The target is a response regulator receiver domain-containing protein from Flavobacterium, or possibly one domain of it: MKKSVLIIDNDPIYRTISQKIIEKLDLAETIFVEKNGYTAIDFIINVLATKSKLPEIIFLDIEMPVMNGWEFMDEYCKIENTLLTGIEIYIVSSSISQVDKDKAKSYSEIKDFISKPLTIENLKTILG

The starting design is a 92-residue minibinder: ERREEARRLIRQLRSNLLAYFRQYVRPFGYFGREQRREFLELMEENLPEGAEEAREASDDDDDGEDDREFREALRERRERLRQLRRLEEERR

Backbone model:
């Protein structure tokens, strides 16, 4: 069963690359895209309010303007809604910092920390 | 400062360009002639060592429809990198 995916990344080139790869490999039912943490939080709140289809997998960039990936996680965790407990979040970042990897582990909602670029093998493993 | 920030942004933007080539263009080809043109110009200006390989990857995508948003993003990235380089060259 294919899953619905949300891509949160401020780089329009990388957002498009990720979307096109997932589409080409037919790995997702629906692909949502957001350009920063703020619009992504608004998206999730709106989906909950309208009872629309939630993403099941989130690929989250860290370095974003307006609201970065860590600020997104903090706001996301404040949304106390049981519908979100099944959502798997993967950090996808250019950073290779052990500090960032350790910080990702402090969030039970984060399944893994993946260095960019997100490979075809990564996508097949996570979505396939 | 401004020069250090510009160098950091240039490196980040180059990394994203390389990721596009390695993860999409090489396996699947370009998805439009105009996007190929924009990408190659961006590569030649910013990662010339990879531009020859990128030109050689050109022939697998004839179905032709450009993604206008993506093409515009490539143009914007090219202009942004030019602007950042001018900032890097300024003496304050």
């Amino acid at each position: 069963m294919k899953k619905s995916v949300l891509i949160i990344d401020n780089d329009p080139i990388y957002r498009t690359i990720s979307q096109k790869i997932i589409e080409k490999l037919d790995l997702a039912e629906t692909i949502f895209v957001e350009k920063n943490g703020y619009t992504a939080i608004d998206f999730i709140i709106n989906v909950l309010a309208t009872k629309s289809k939630l993403p099941e997998i989130i690929f989250l960039d860290i370095e974003m303007p307006v609201m970065n990936g860590w600020e997104f996680m903090d706001e996301y965790c404040k949304i106390e809604n049981t519908l979100l407990t099944g959502i798997e979040i993967y950090i996808v970042s250019s950073s290779i910092s052990q500090v960032d990897k350790d910080k990702a582990k402090s969030y039970s909602e984060i399944k893994d920390f993946i260095s960019k670029p997100l490979t075809i093998e990564n996508l097949k493993t996570i979505l396939g | 400062e401004r020069r250090e920030e510009a160098r950091r942004l240039i490196r980040q933007l180059r990394s994203n360009l390389l990721a596009y080539f390695r993860q999409y263009v090489r396996p699947f080809g370009y998805f439009g002639r105009e996007q190929r043109r924009e990408f190659l110009e961006l590569m030649e200006e910013n990662l010339p060592e990879g531009a020859e390989e990128a030109r050689e990857a050109s022939d697998d995508d004839d179905d032709g429809e450009d993604d206008r948003e993506f093409r515009e993003a490539l143009r914007e990235r090219r202009e942004r990198l030019r602007q950042l380089r001018r900032l890097e060259e300024e003496r304050r």

The site is a largely nonpolar helical surface formed by target P12, I13, T16, I17, I21 and L25, with a neighbouring stretch from P117 to I120 and the charged D11, K20 and K24. The binder meets it through helix 1 (A19, Y20, Q23, Y24), the following loop (P27, F28, F31) and helix 4 (F70, A73, L74, R77).

All structures and binding outcomes here come from computation, not from experiment. Each round mutates the binder and is compared with the template, the best design so far.

## Round 1: Q12R/D60E

Q12R/D60E ranks worse than the starting design. Binder Q12, in helix 1, only grazes target E63, and the loop residue D60 has no lasting contact. Arginine could in principle pair with E63, but the variant cannot be placed reliably on the target.

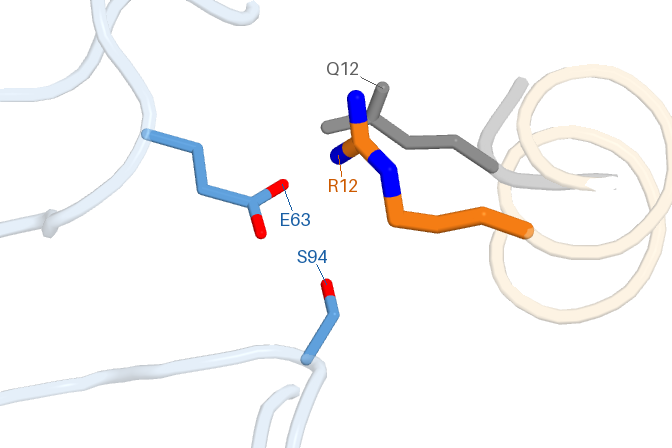
Q12R near target E63 and S94, with the old side chain gray, the new one orange and target residues blue. These views use one predicted model apiece and draw its polar contacts as dashes; the description keeps to bonds found in a majority of the models.

## Round 2: Q12R

On its own, Q12R also ranks worse, and its binding mode is again uncertain. The arginine is therefore enough to do harm without D60E, despite the opposite charge of target E63 nearby.

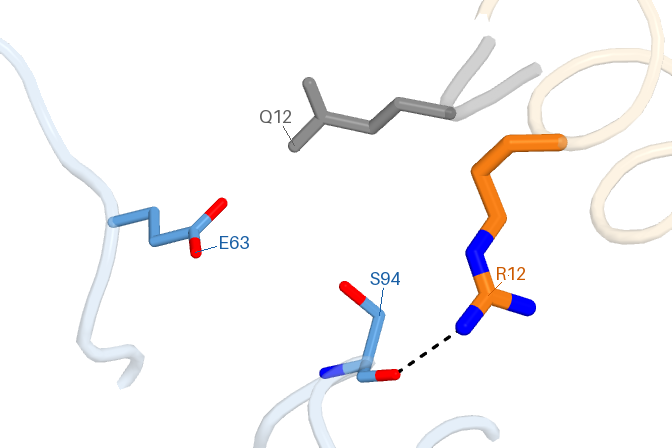
Q12R with target E63 and S94.

## Round 3: N16R/F70V

N16R/F70V is predicted to bind far more weakly. Binder N16, in helix 1, lightly touches target D11 and S94, while F70, in helix 4, covers I13, T16 and I17. No dependable pose emerges. Valine probably leaves part of that patch uncovered, though the bulky arginine may share the blame.

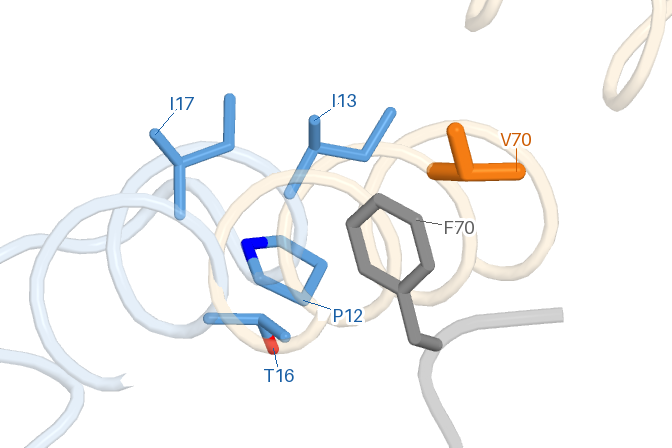
F70V overlaid on the template's pose, with target P12, I13, T16 and I17.

## Round 4: R77H

With R77H, the design ranks worse. Binder R77 reaches from helix 4 to form a salt bridge with target D11 and lie against I13. Histidine is shorter and mostly uncharged, so it probably cannot keep the bridge, although the variant's pose is too uncertain to show this.

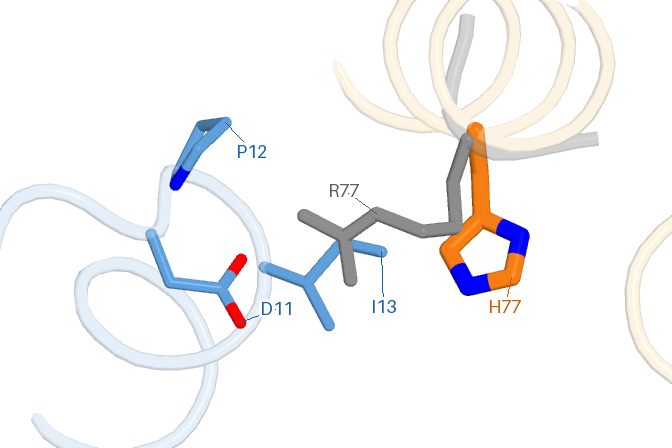
R77H overlaid on the template's pose, with target D11, P12 and I13.

## Round 5: L87E

L87E ranks better and becomes the template. Neither residue at this helix 4 position keeps contact with the target, so the effect is presumably indirect. Elsewhere, binder Q23 leaves target P117 and hydrogen-bonds to the backbone of I120, which binder P27 no longer touches. Binder Q12 and Y24 gain packing against target S94 and K24, respectively.

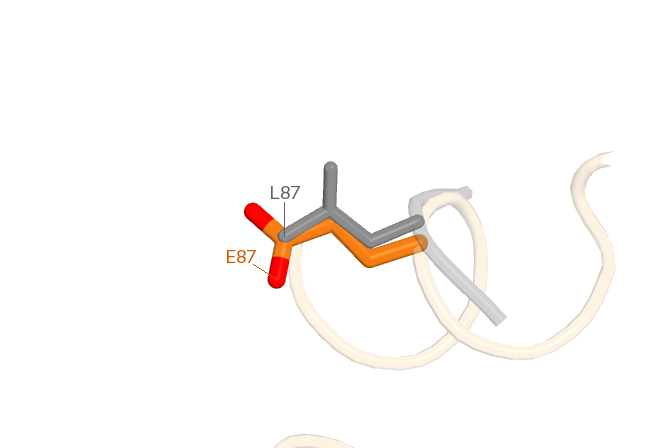
L87E, with the old binder overlaid on the new pose and no target residue close enough to draw.

## Round 6: Q23L/L74S

The pair Q23L/L74S ranks far worse, with no trustworthy pose. In helix 1, Q23 rests on target T119 and bonds to the I120 backbone, a hydrogen bond that a leucine side chain cannot make. In helix 4, serine offers little to replace the nonpolar contact between L74 and target I13. Either loss could be responsible.

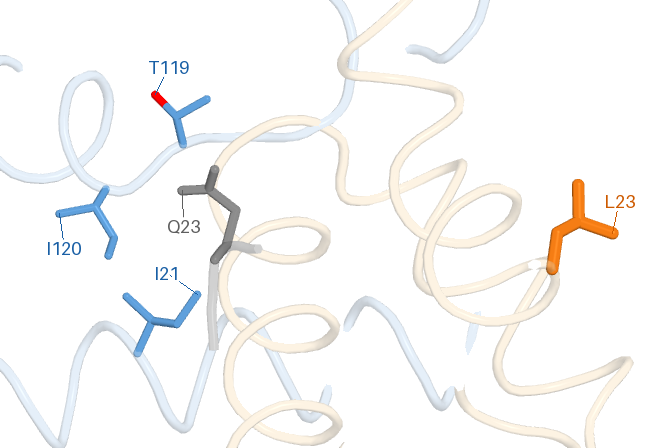
Q23L overlaid on the template's pose, with target I21, T119 and I120.

## Round 7: A73L

A73L is predicted to bind more weakly. The helix 4 alanine touches target P12 and I13, whereas leucine keeps only P12. Binder Y30 gains target K24 and D67 forms a salt bridge with K20, but Q23 loses T119 and I120, and Y24 loses K24. In this background, the larger side chain seems to shift the binder unfavorably.

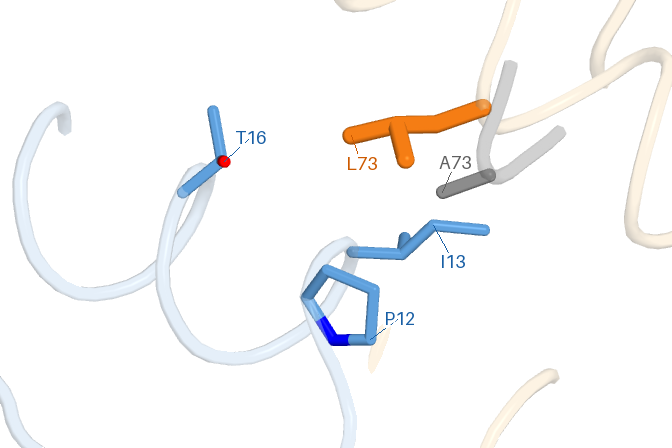
A73L with target P12, I13 and T16.

## Round 8: Y20L/L74K

Y20L/L74K ranks far worse. The template sets Y20, in helix 1, against target I17, and L74 against I13. Removing the aromatic ring and putting a charge beside an isoleucine could each spoil this packing, and the unresolved pose gives no way to separate them.

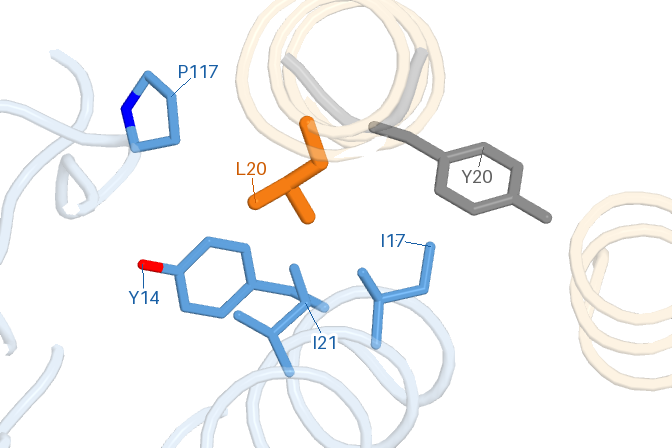
Y20L with target Y14, I17, I21 and P117.

## Round 9: Q23L/F28Y

Predicted binding is far weaker for Q23L/F28Y, which finds no convincing placement. Leucine again removes the group that bonds to the target's I120 backbone. The binder's loop residue F28 sits among target K24, L25 and I120, where an added hydroxyl may be hard to accommodate. Neither mutation is tested alone.

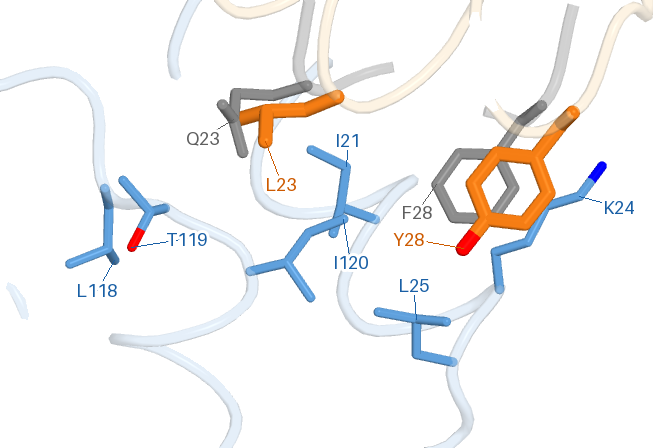
F28Y and Q23L with target I21, K24, L25, L118, T119 and I120.

## Round 10: L74Y

The single mutation L74Y ranks far worse and leaves the pose in doubt. Tyrosine may be too bulky for the space leucine fills against target I13. Together with the serine and lysine variants, this suggests that the position needs a nonpolar side chain of about leucine's size.

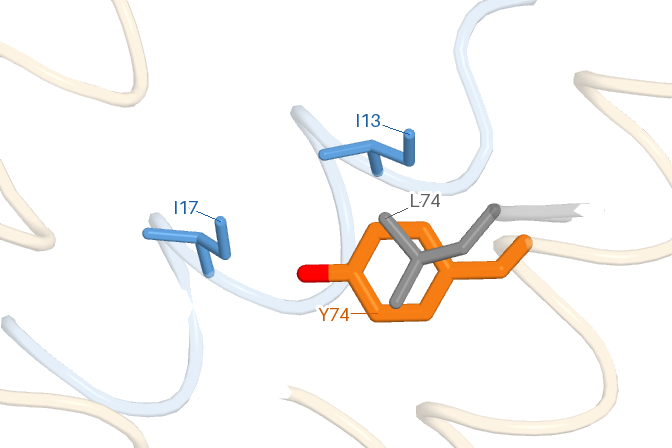
L74Y with target I13 and I17.

## Round 11: Y20T/L74A

Y20T/L74A is predicted to bind far more weakly. Both mutations shrink side chains that cover the target's isoleucines, Y20 at I17 and L74 at I13. Lost packing is a plausible cause, but there is no reliable structure to confirm it or divide the blame.

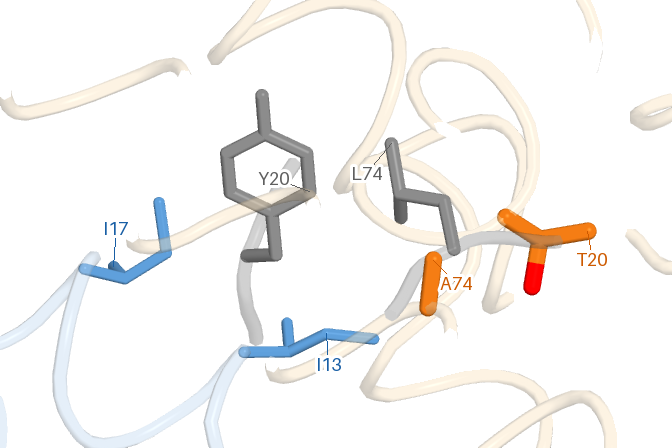
Y20T and L74A overlaid on the template's pose, with target I13 and I17.

## Round 12: G50H/A73L

G50H/A73L ranks better, and both mutations enter the template. As in round 7, L73 keeps target P12 and gives up I13. Binder R8 and D66 gain salt bridges with target E63 and K20, while Q12 loses S94 and E69 loses its bridge to R15.

Since A73L alone ranks worse against the same template, G50H makes the difference. This loop position has no lasting target contact as glycine or histidine, so the benefit may come from restricting the binder's backbone.

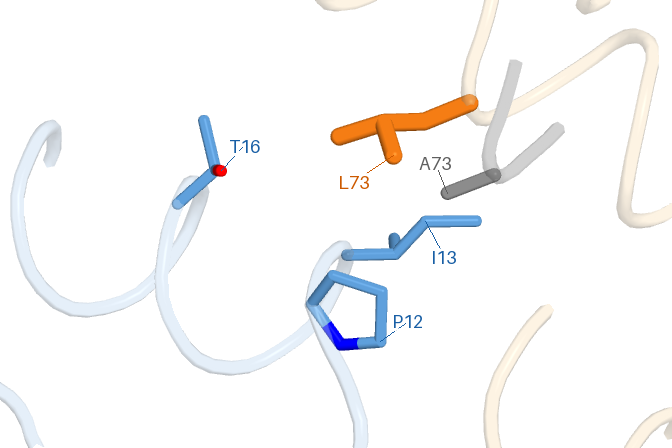
A73L with target P12, I13 and T16.

## Round 13: Q12R/F39M

Q12R/F39M ranks far worse. Where Q12 only brushes target E63 and S94, R12 packs against E63 and forms a salt bridge with it. However, binder R8 loses its own bridge to E63, and Q23 loses T119 and I120, although D67 gains a bridge to K20. The arginine may simply trade away other contacts. Position 39, in helix 2, has no stable target contact with either residue, but methionine could disturb the binder's fold.

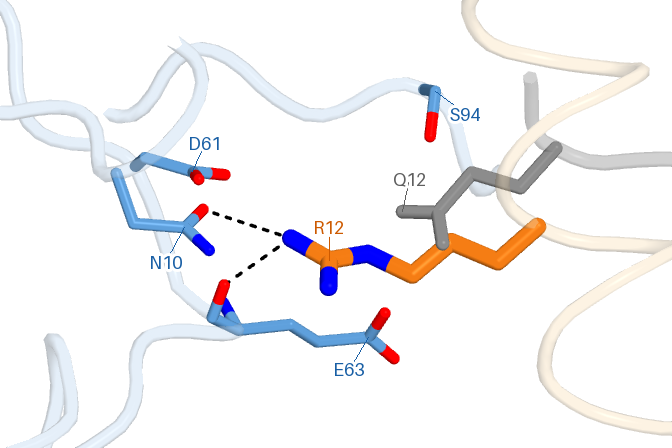
Q12R with target N10, D61, E63 and S94.

## Round 14: Q12E/Q23T

Q12E/Q23T is predicted to bind more tightly and is carried forward. E12 makes no persistent contact, and T23 exchanges target T119 and the I120 hydrogen bond for packing against P117. Binder Y20 gains target D11 and P117, and Y24 gains Y14 while leaving K20. The salt bridges of binder R8 and D66 disappear.

Helix 1 appears to settle into a position that uses its tyrosines better, though neither mutation can be credited separately. The hydrogen bond from position 23 is evidently dispensable here.

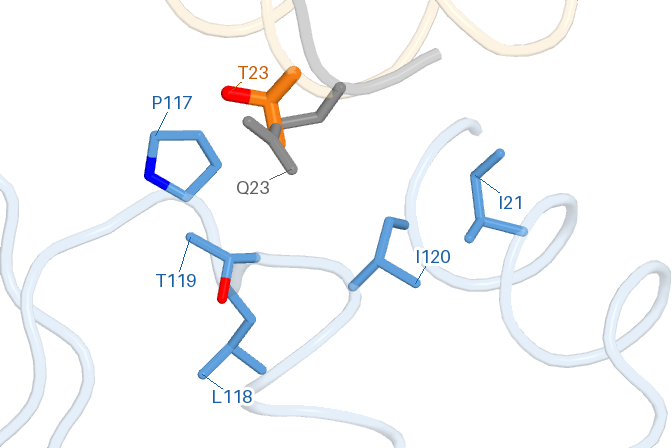
Q23T with target I21, P117, L118, T119 and I120.

## Round 15: R26K

R26K ranks far worse. Neither residue at this loop position holds a target contact, and the charge is unchanged. Yet binder Y20 moves from target D11 and P117 to I17, Y24 loses I120, and T23 and P27 gain T119 and I120, respectively. Arginine may help hold the loop in a shape that positions helix 1.

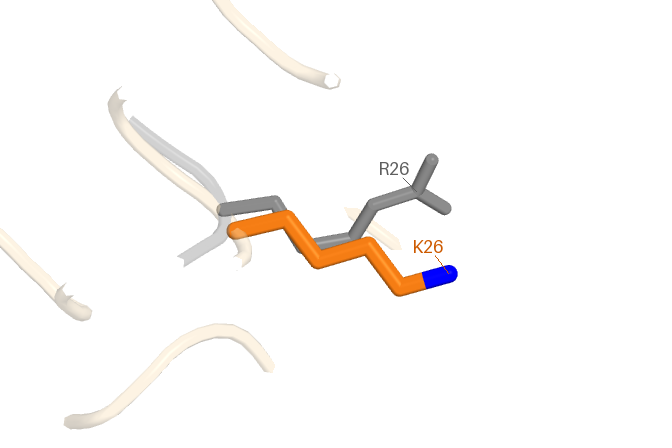
R26K, with no target residue close enough to draw.

## Round 16: D59E

Predicted binding weakens greatly with D59E. This loop residue stays clear of the target in both forms, and the only contact change is that binder F70 gains target I13. The contacts do not explain the result.

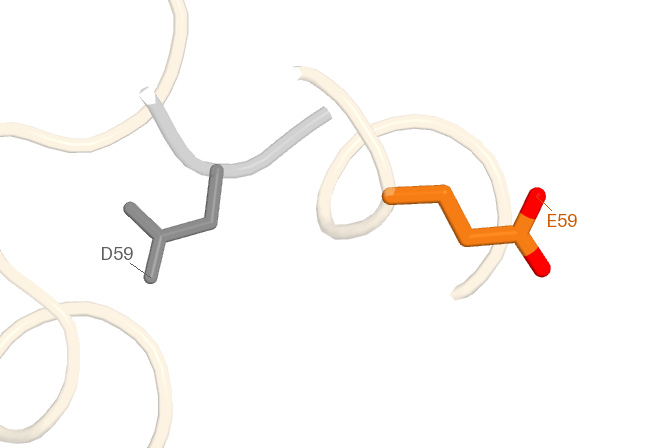
D59E, with the old binder overlaid on the new pose and no target residue close enough to draw.

## Round 17: Y30L/E52A

Y30L/E52A ranks worse. In the loop after helix 1, L30 reaches target I21, where Y30 has no steady partner; position 52, in helix 3, remains out of contact. Binder F28 trades packing on target K24 for a backbone hydrogen bond to it, and F70 gains I13, but F31 loses K20 and Y20 loses P117. The new nonpolar contact may come at the expense of established ones, though E52A could also contribute.

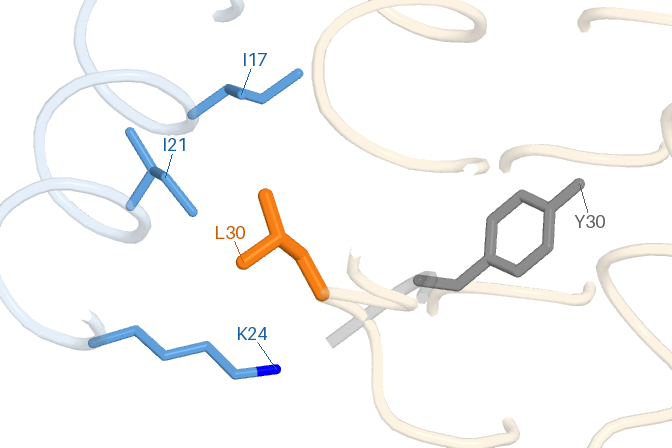
Y30L with target I17, I21 and K24.

## Round 18: N16D/E88A

The design carrying N16D/E88A is predicted to bind far more weakly. Neutral N16 skims target D11 and S94, whereas D16 puts a negative charge close to D11. Binder Y20 loses P117 and Y24 loses I120. Repulsion is a likely cause, although E88A, which lies in helix 4 and makes no lasting contact, cannot be excluded.

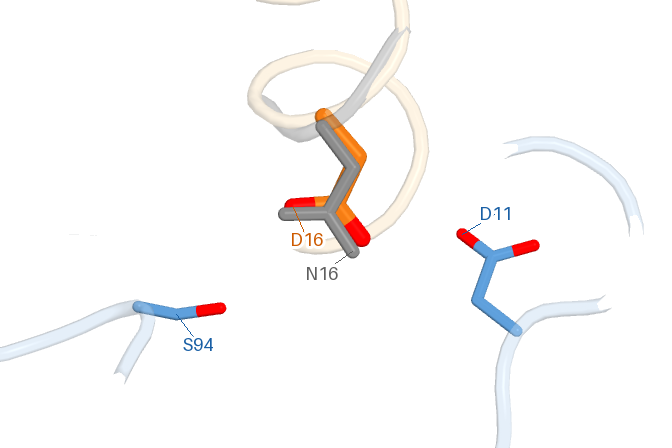
N16D with target D11 and S94.

## Round 19: R91L

R91L ranks far worse. Position 91, near the binder's C-terminus, engages the target with neither side chain. Even so, binder Y20 slips from target D11 and P117 to I17, Y24 exchanges Y14 for K20, and P27 gains I120. This partly reverses the rearrangement of round 14, for reasons the contacts do not reveal.

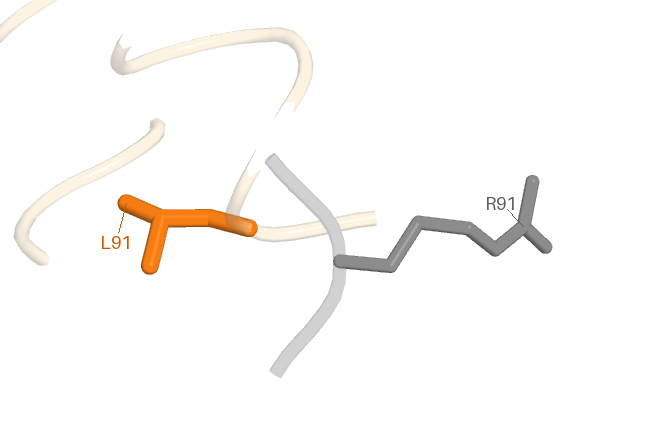
R91L, with the old binder overlaid on the new pose and no target residue close enough to draw.

## The final design

The best design is that of round 14, carrying Q12E/Q23T/G50H/A73L/L87E. It ranks far better than the start, and its interface is predicted with confidence: ERREEARRLIRELRSNLLAYFRTYVRPFGYFGREQRREFLELMEENLPEHAEEAREASDDDDDGEDDREFRELLRERRERLRQLRREEEERR

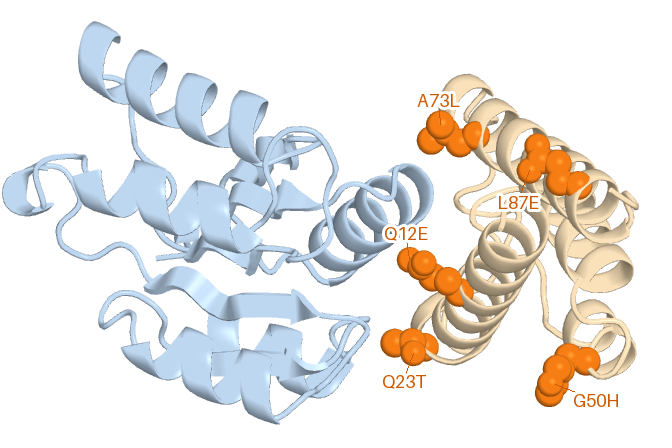
The final complex, with the target pale blue, the binder pale orange and side chains that differ from the start as orange spheres.

The predictions favor aromatic side chains across the target's nonpolar surface. Binder Y20 lies against I13, Y14 and P117 and hydrogen-bonds to D11. Y24 spans Y14, I17, I21, P117 and I120 and bonds to the L118 backbone. F28 covers I21, K24, L25 and I120, F31 meets K20 and I21, and F70 rests on T16, I17 and K20.

Around these rings, the modelled interface has small residues, A19 and T23, against target P117, and leucine at position 74 against I13. L73 meets P12, but is favored only in the company of H50. At the edges, binder R77 pairs with target D11, and D67 with K20.

The predictions argue against arginine at position 12, histidine at 77 and tyrosine at 74. Less certainly, because the evidence comes from paired mutations, they disfavor shrinking Y20 or F70, a small or charged residue at 74, leucine at 23, tyrosine at 28, and a charge of either sign at 16. Positions without target contact also need care: the predictions favor E87 and H50, and keeping R26, D59 and R91.